Reading an antibody interface with a bacterial cupin

The starting design is an antibody Fv, modelled against a mostly loop-built surface of a bacterial cupin.

Target sequence: MFVSHRDEIEKKQIESPSSNKVTKQVLVGPAQGWKDHVMRMFTLGKGGFAPRHAHPWQHIIYGVEGKGMLFMDGKDYPLTSGSTAYIPSDILHQISQTGDEPFVFICIVPEYGDK

Starting design: VH: QVQLVQSGAEVKKPGASVKVSCKASGYIDETDIYHWVRQAPGQGLEWVGWIFPYVGKAFYAQKFRGRVTMTRDTSISTAYMELSRLRSDDTAVYYCARSERHPDSSGQRFDPWGRGTLVTVSS VL: QAVLTQPPSVSGAPGQRVTISCTGSSSYSGANFIVHWYQQLPGTAPKLLIYEINKRPSGVPDRFSGSKSGTSASLAITGLQAEDEADYYCQSDDNTVPGLVFGGGTQLTVL

Predicted starting complex, target first:
């Protein structure tokens, strides 16, 4: 059993040439008892982006605050607070920040997608 | 480190199928992704597809869809590539190669490679 | 599908510097253009030479280096040696469809 708050969870800066201004928090996963999945929160600073890639697992996305863009299978979809997306396995995708404020979103993957 | 050991050379007739194996040994990360890359004589490297052994999912380059099947046997840490309806221009060395699984990484890269399996298709 | 373009051949004398280019097709952007390089000695499997644009794996001499400007990557070899005679491939993720893409390869001849 686990209850916490995003302010109490470690923030990690993602250091990679394929991303920019990405902060990651692992909110709930195997360490908290959810064996097969991981819920992460990402914060993209202004001008920030995640990698453009495809891989053999899915993402479930939920917008928390700010504005972003989901590139998925050749198309762009604006994201905001409350936006919901399902990115199937093996689909080319990228999430980026837009607007004037950081873009914060929840990302759920299978446990093998958070390694 | 990880070592990739491939099955031996094969000679096939047009229309046949070939199944190449790639056994991983040493320190194995069960979530690594395995790729097949081929090289025809005197030609460059051509990506065929990947398999994710952890869940058994494969994805194929468009050129090979319908003729290639990638499978694995996790109990012996072995990946397989089967190519059917062979023709003479399928003559190539078929390499397996490992890439690390990283959604946050800077793209997929191949390290290590197997030594390759020569497949010769001749009438 | 994305394309990586390399010159078919380059040559240099021992001790000299050579460069090998790898240019991504128009679907790439500078921020998302990440290139790895492989050396293939005659009769052998390719070997990872440079990854993530400019990083060297353990065991690769520092006379091999990589760089990028926009969607054009470059492999540089200084102090050229006879054993550097090989084929060199760049590789990236395909940024238009799922999958990977190789450049056509560059044959380096040491004169």
């Amino acid at each position: 059993m686990f209850v916490s708050h995003r302010d109490e969870i470690e923030k990690k800066q993602i250091e990679s040439p394929s991303s920019n201004k990405v902060t990651k928090q692992v909110l709930v996963g195997p360490a908290q008892g959810w064996k097969d999945h991981v819920m992460r929160m990402f914060t993209l600073g202004k001008g920030g982006f995640a990698p453009r890639h495809a891989h053999p697992w899915q993402h479930i996305i939920y917008g928390v605050e700010g504005k972003g863009m989901l590139f998925m299978d050749g198309k762009d979809y604006p994201l905001t607070s409350g936006s919901t997306a399902y990115i199937p396995s093996d689909i080319l995708h990228q999430i980026s920040q837009t607007g004037d404020e950081p873009f914060v979103f929840i990302c759920i993957v299978p446990e093998y997608g958070d390694k | 480190q990880v070592q990739l050991v491939q099955s031996g050379a094969e000679v096939k007739k047009p229309g046949a199928s070939v199944k190449v194996s790639c056994k991983a040994s040493g320190y194995i990360d069960e979530t690594d992704i395995y790729h097949w890359v081929r090289q025809a004589p005197g030609q460059g490297l051509e990506w065929v597809g990947w398999i994710f052994p952890y869940v058994g999912k494969a994805f194929y380059a468009q050129k090979f869809r319908g003729r290639v099947t990638m499978t694995r046997d996790t109990s012996i840490s072995t990946a397989y590539m089967e190519l059917s309806r062979l023709r003479s221009d399928d003559t190539a060395v078929y390499y397996c190669a490992r890439s690390e699984r990283h959604p946050d990484s800077s793209g997929q890269r191949f390290d290590p490679w197997g030594r390759g399996t020569l497949v010769t298709v001749s009438s | 599908q994305a394309v990586l373009t390399q010159p078919p051949s380059v040559s240099g004398a021992p001790g000299q510097r050579v460069t090998i280019s790898c240019t991504g097709s128009s679907s790439y952007s500078g921020a998302n253009f990440i290139v790895h390089w492989y050396q293939q000695l005659p009769g052998t499997a390719p070997k990872l030479l440079i990854y993530e644009i400019n990083k060297r794996p353990s065991g690769v001499p520092d006379r091999f280096s990589g760089s990028k400007s926009g969607t054009s990557a470059s492999l540089a070899i200084t102090g050229l040696q006879a054993e550097d005679e090989a084929d060199y491939y760049c590789q990236s993720d395909d940024n238009t469809v799922p999958g990977l893409v190789f450049g056509g390869g560059t044959q380096l001849t040491v004169l």

Every structure here is computed, so each effect on binding is a prediction and not a measurement. Binder residues carry H: for the heavy chain or L: for the light chain, and unprefixed residues belong to the target. Numbering runs sequentially along each chain.

The heavy chain covers Pro56, Trp57 and Tyr112, with H:Phe52 touching all three. Two salt bridges, from H:Asp29 to Lys115 and from H:Asp104 to Lys24, accompany this packing, while the light chain reaches Pro17, Phe49 and Gln94. Each candidate is compared with its parent, the best design so far.

H:Val55, in CDR-H2, rests against Tyr112. Is it true, as a colleague might suppose, that H:Val55→Trp binds more poorly than the parent?

Prediction: Yes, far more poorly, and the candidate is set aside. It has no reliable pose to inspect, but a plausible reason is that the double ring of tryptophan needs more room than this spot offers.

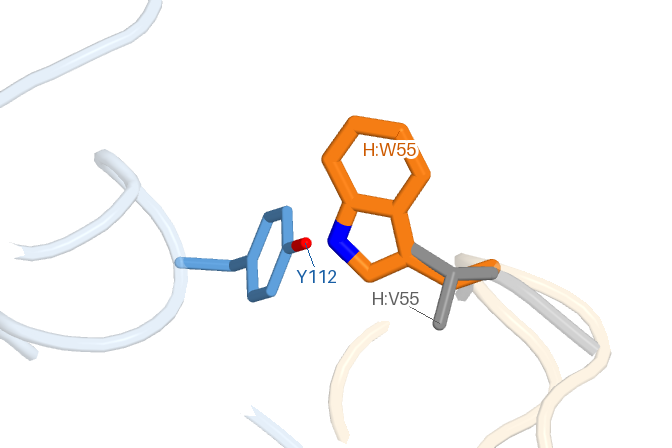
H:Val55→Trp is laid onto the parent's pose beside Tyr112, with the old side chain gray, the new one orange and the target blue. Here and below, any dashes link polar atoms that lie close in one sampled model; some don't hold up in repeat predictions, and the text doesn't count them.

H:Asp29, in CDR-H1, pairs its negative charge with Lys115. Could you say whether H:Asp29→Tyr is a favourable mutation?

Prediction: No, it is strongly unfavourable, so the aspartate stays. The modelled complex is too uncertain to read. Tyrosine cannot form a salt bridge, and its bulk may add to the cost of losing one.

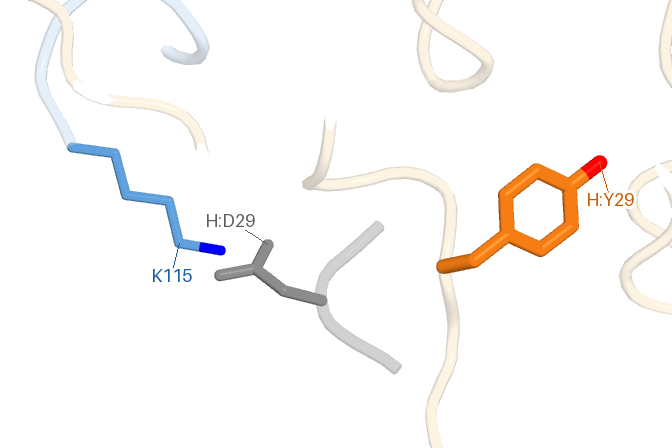
H:Asp29→Tyr is overlaid on the parent's pose near Lys115.

In CDR-H3, H:His102 only brushes His53 and Lys115, while H:Asp104 bridges to Lys24. Does a candidate with H:His102→Tyr and H:Asp104→Thr hold the target more tightly?

Prediction: Seemingly not; its grip loosens greatly, and the parent stands. No dependable binding arrangement emerges. The missing charge could be responsible, as could the larger ring, and this pair cannot separate them.

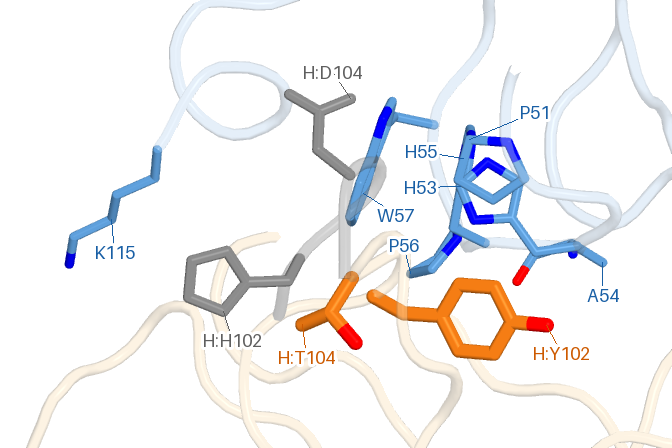
H:His102→Tyr and H:Asp104→Thr are placed on the parent's pose with His53, Trp57 and Lys115.

H:Tyr54, in CDR-H2, hydrogen-bonds to Glu111 and leans on Tyr112. L:Pro98, in CDR-L3, lies against Ala54 and Asp90. What, briefly, is the effect of H:Tyr54→Lys with L:Pro98→Tyr?

Prediction: Very negative, and neither is kept. The candidate cannot be placed on the target with confidence. One mutation removes an aromatic contact and the other replaces a compact, rigid residue with a large one, so either might disturb the fit.

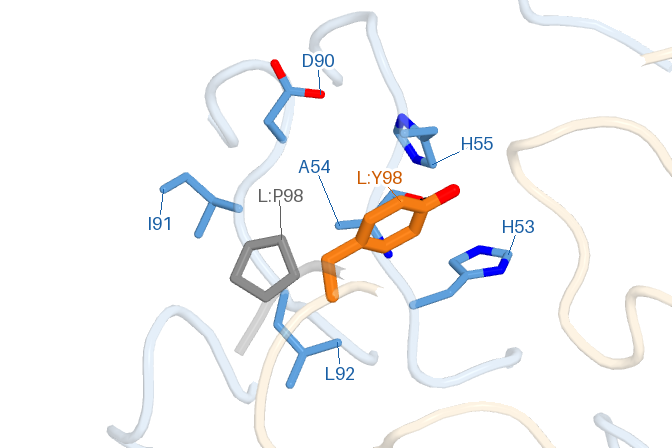
L:Pro98→Tyr is shown with Ala54, Asp90 and Leu92.

H:Phe59, in CDR-H2, touches Asp90, and L:Ile34, in CDR-L1, touches Pro17 and Ser18. Would a colleague be right to expect poorer binding from H:Phe59→Asn with L:Ile34→Asp?

Prediction: No, binding is comparable, and the parent is retained. H:Asn59 still meets Asp90, and L:Asp34 keeps Pro17 but not Ser18. Elsewhere, H:Asp104 gains a salt bridge to Arg40, H:Ser105 makes a backbone hydrogen bond to Ser16, and L:Ile53 takes over from H:Ser106 against Pro17. The two mutated positions seem to tolerate polar side chains, perhaps because other contacts compensate.

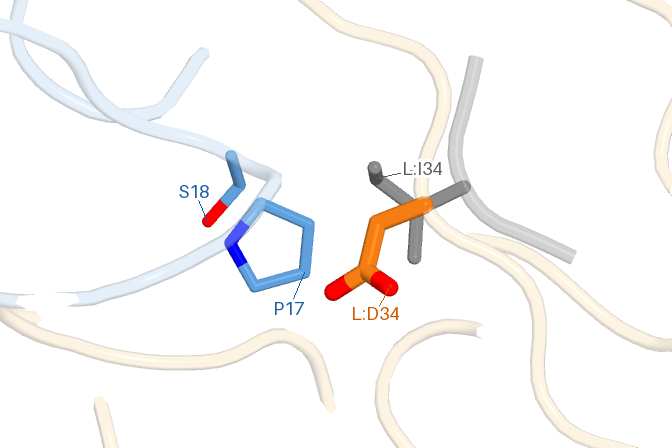
L:Ile34→Asp appears beside Pro17 and Ser18.

Return to H:Val55 and its contact with Tyr112. Would you call H:Val55→Leu a favourable mutation?

Prediction: Yes, favourable, and this candidate becomes the parent. Leucine keeps the contact, and H:Thr31 now reaches Tyr112 too. A slightly longer, flexible hydrophobic side chain probably fits the ring better than valine, without demanding the space that tryptophan does.

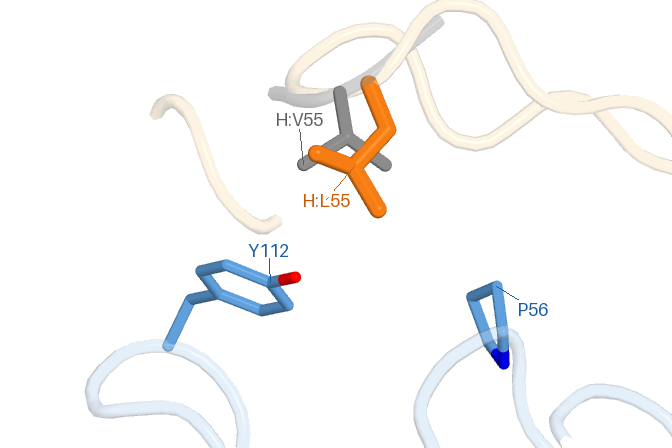
H:Val55→Leu is shown with Pro56 and Tyr112.

In this parent, H:Asp29 still pairs with Lys115, and H:Arg101, in CDR-H3, lies along Trp57. Do H:Asp29→Thr and H:Arg101→Thr together tighten the hold?

Prediction: Seemingly not; the hold loosens, and both are dropped. H:Thr29 has no lasting contact, although H:Thr101 still touches Trp57. H:Glu30 takes up the Lys115 salt bridge but comes near the like-charged Glu111, and H:Thr31 leaves Tyr112. That repulsion and the reduced packing may both contribute, and neither mutation can be blamed alone.

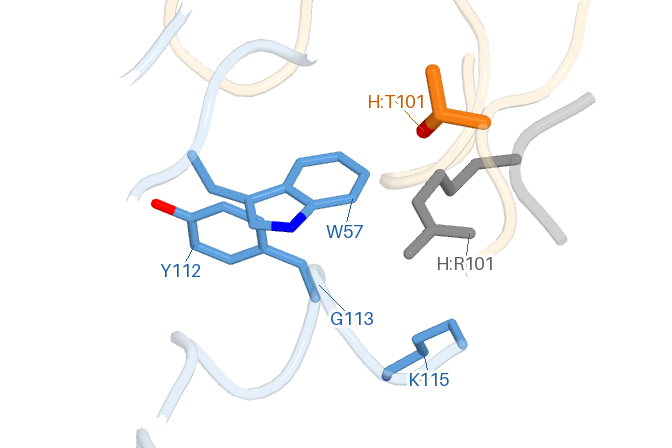
H:Arg101→Thr is drawn with Trp57, Tyr112 and Lys115.

H:Asp104 sits against Ile14 in the current parent's model. What does H:Asp104→Tyr do to binding?

Prediction: Negative, so the aspartate remains. Tyrosine keeps Ile14, adds packing and a hydrogen bond with Lys24, and makes a backbone hydrogen bond to Ser16. These added contacts do not explain the decline. Possibly a negative charge near Lys24 is worth more than all of them.

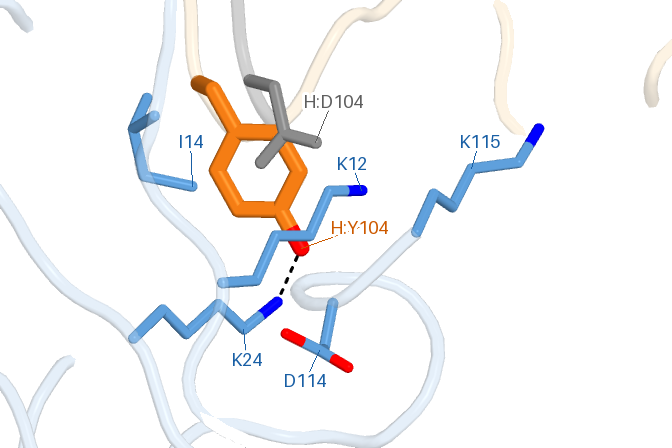
H:Asp104→Tyr appears among Lys12, Ile14, Lys24, Asp114 and Lys115.

In CDR-H2, H:Trp50 presses on Ala54 and H:Lys57 hydrogen-bonds to Ser89. A colleague suspects that H:Trp50→Arg with H:Lys57→Ile weakens binding; do you agree?

Prediction: Yes, it binds more weakly, and the parent is unchanged. H:Arg50 gains a salt bridge to Asp90, but H:Ile57 only grazes Pro56 and Asp90. Meanwhile H:Ile33 loses Pro56 and H:Phe52 loses Trp57. The new charge pair apparently does not repay the lost packing and hydrogen bond.

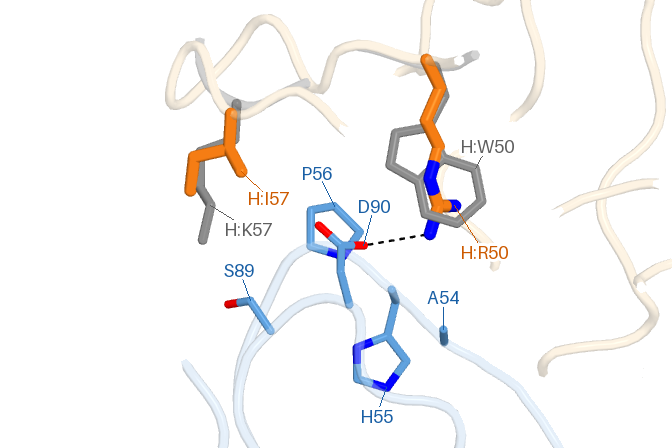
H:Trp50→Arg and H:Lys57→Ile are shown with Ala54, Pro56, Ser89 and Asp90.

H:Tyr54 engages Glu111 and Tyr112, while H:Ser106, in CDR-H3, now only skims Ser16, Ser18 and Pro51. Is H:Tyr54→Lys with H:Ser106→Gly a favourable change?

Prediction: Neutral, neither favourable nor harmful, and the pair is not carried forward. H:Lys54 loses the Glu111 hydrogen bond but stays against Tyr112. H:Gly106 remains marginal, and H:His102 gains contact with Trp57. Since lysine is tolerated here, L:Pro98→Tyr becomes the likelier cause of the earlier predicted loss, although the parents differ.

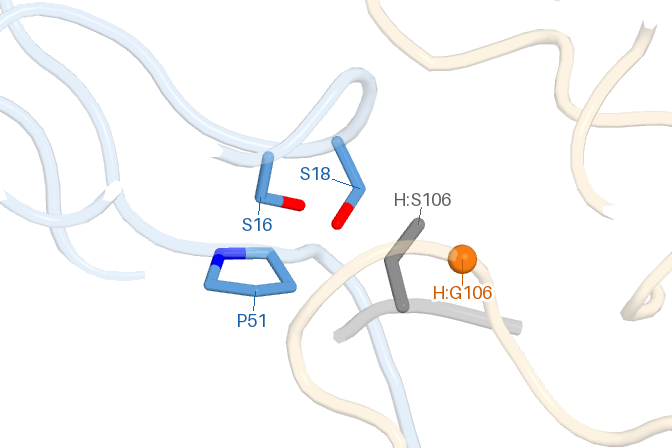
H:Ser106→Gly is drawn with Ser16, Ser18 and Pro51.

L:Asp94, in CDR-L3, makes only glancing contact with Leu92. Does the L:Asp94→Ile candidate grip more tightly?

Prediction: Seemingly not; its grip loosens sharply, and it is discarded. There is no trustworthy pose, and so faint a contact does not explain the loss. The aspartate may help shape its own loop, a role that a hydrophobic side chain could fail to fill.

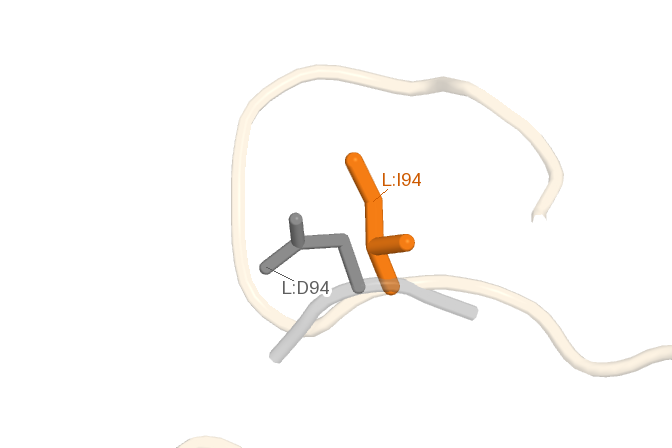
L:Asp94→Ile is shown with no target residue close enough to draw.

Consider H:Asp104 again, still resting on Ile14. What, in short, is the effect of H:Asp104→Lys?

Prediction: Strongly negative, and the parent stays. No convincing complex forms in the model. Reversing the charge probably sets lysine against the target's own Lys24, which would fit the milder predicted loss with uncharged tyrosine.

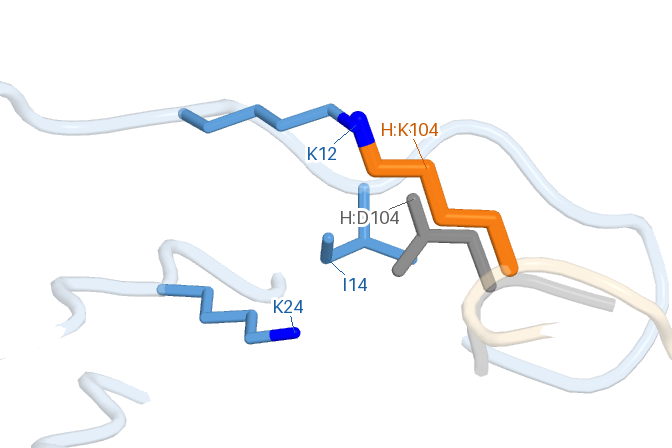
H:Asp104→Lys is superimposed on the parent's pose near Lys12, Ile14 and Lys24.

In CDR-H3, H:Arg101 contacts Trp57 and H:Gln108 scarcely reaches Ala54. Is a colleague right that H:Arg101→Tyr with H:Gln108→His binds more poorly?

Prediction: No, it binds more strongly and becomes the parent. H:Tyr101 nestles among His53, His55 and Trp57 and hydrogen-bonds to His53, while H:His108 hydrogen-bonds to the backbone of Ala54. In addition, H:Thr31 gains a backbone hydrogen bond to Lys115, H:Ile33 meets Trp57 and H:Trp50 meets His55. A ring with a polar tip plausibly suits this aromatic cluster, but the credit belongs to the pair.

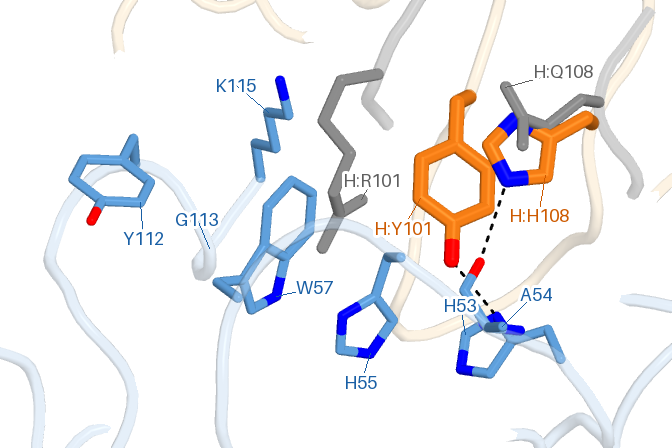
H:Arg101→Tyr and H:Gln108→His appear with His53, Ala54, His55 and Trp57.

H:Ile33, in CDR-H1, now touches both Pro56 and Trp57. Could you say whether H:Ile33→Phe favours binding?

Prediction: Yes, it does, and the mutation is carried forward. Phenylalanine contacts only Pro56, but its loop gathers around Lys115, with salt bridges from H:Asp29 and H:Asp32 and packing from H:Thr31. In exchange, H:Thr31 leaves Tyr112, and H:Trp50 and H:Tyr101 leave His55. The benefit may therefore be indirect, with the ring positioning CDR-H1 for better charge pairing.

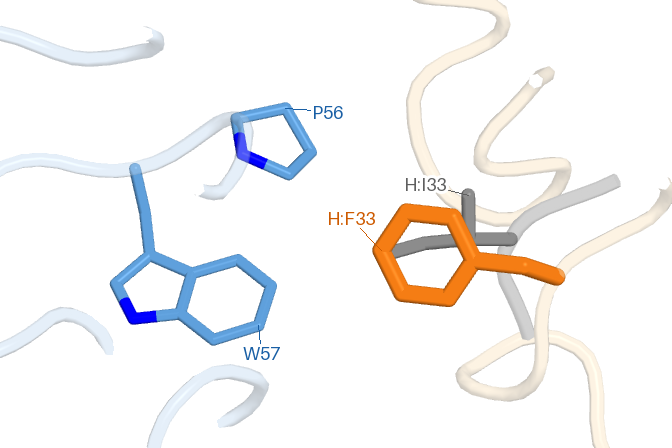
H:Ile33→Phe is shown beside Pro56 and Trp57.

L:Thr96, in CDR-L3, lies just within reach of Leu92. Does L:Thr96→Met give a tighter hold?

Prediction: Seemingly not; the hold stays similar, and threonine is kept. Methionine touches Leu92 just as lightly, so its extra length probably buries little surface.

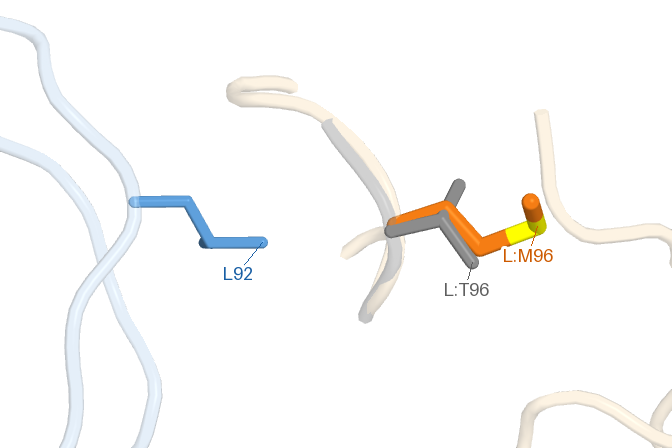
L:Thr96→Met is drawn near Leu92.

H:Tyr101 hydrogen-bonds to His53, leans on Trp57 and makes a backbone hydrogen bond to Lys115. What is the effect of H:Tyr101→Gln?

Prediction: Negative, so tyrosine stays. Glutamine preserves the His53 bond but loses Trp57 and Lys115. The loop also shifts: H:Asp104 no longer packs against Lys24, H:Ser105 moves its backbone bond from Ser16 to Ser18, and H:Ser106 meets Pro17. This suggests that the ring matters beyond the hydrogen bond it delivers.

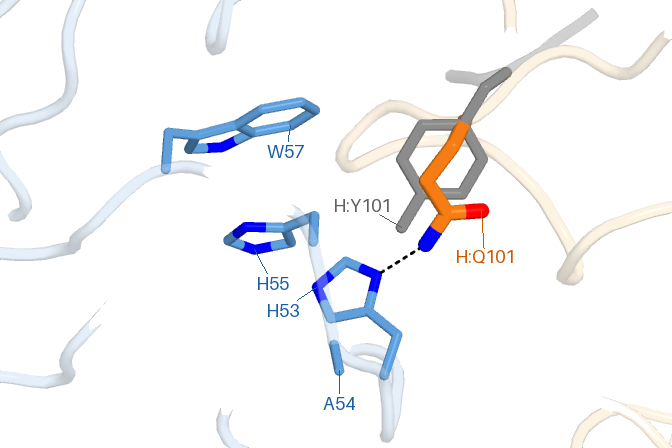
H:Tyr101→Gln appears with His53, Ala54, His55 and Trp57.

The best design overall carries H:Ile33→Phe, H:Val55→Leu, H:Arg101→Tyr and H:Gln108→His, with the light chain unchanged. It is predicted to bind far better than the start, and its interface is modelled with confidence.

Final design: VH: QVQLVQSGAEVKKPGASVKVSCKASGYIDETDFYHWVRQAPGQGLEWVGWIFPYLGKAFYAQKFRGRVTMTRDTSISTAYMELSRLRSDDTAVYYCARSEYHPDSSGHRFDPWGRGTLVTVSS VL: QAVLTQPPSVSGAPGQRVTISCTGSSSYSGANFIVHWYQQLPGTAPKLLIYEINKRPSGVPDRFSGSKSGTSASLAITGLQAEDEADYYCQSDDNTVPGLVFGGGTQLTVL

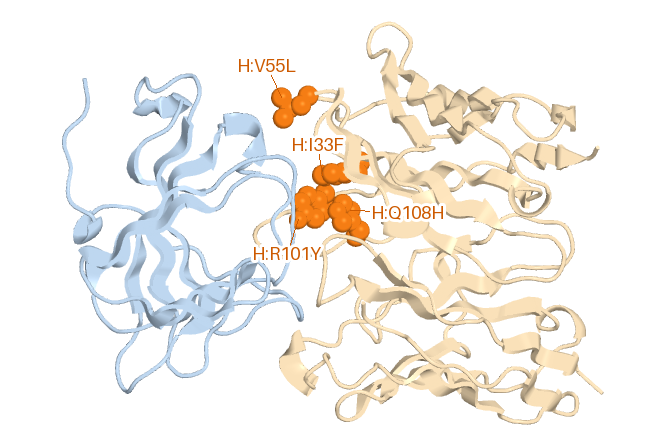
The whole final complex shows the target in pale blue and the binder in pale orange, with side chains that differ from the start as orange spheres.

Against this cupin, the predictions favour aromatic packing along the loop from His53 to Trp57, supplied by H:Phe33, H:Phe52 and H:Tyr101, with H:His108 accompanying the tyrosine. Beside Tyr112 they favour a medium-sized hydrophobic residue, H:Leu55. They also favour acids facing the target's basic residues: H:Asp29 and H:Asp32 at Lys115, and H:Asp104 at Lys24 and Arg40, despite the nearby Asp114.

Positions H:54, H:59, H:106, L:34 and L:96 look more forgiving, at least in the combinations tried. The predictions argue against tryptophan at H:55, replacing the aspartates at H:29, H:104 or L:94, and giving up the ring at H:101. More tentatively, they discourage a bulky residue at L:98 and trading the CDR-H2 contacts of H:Trp50 and H:Lys57 for a new salt bridge.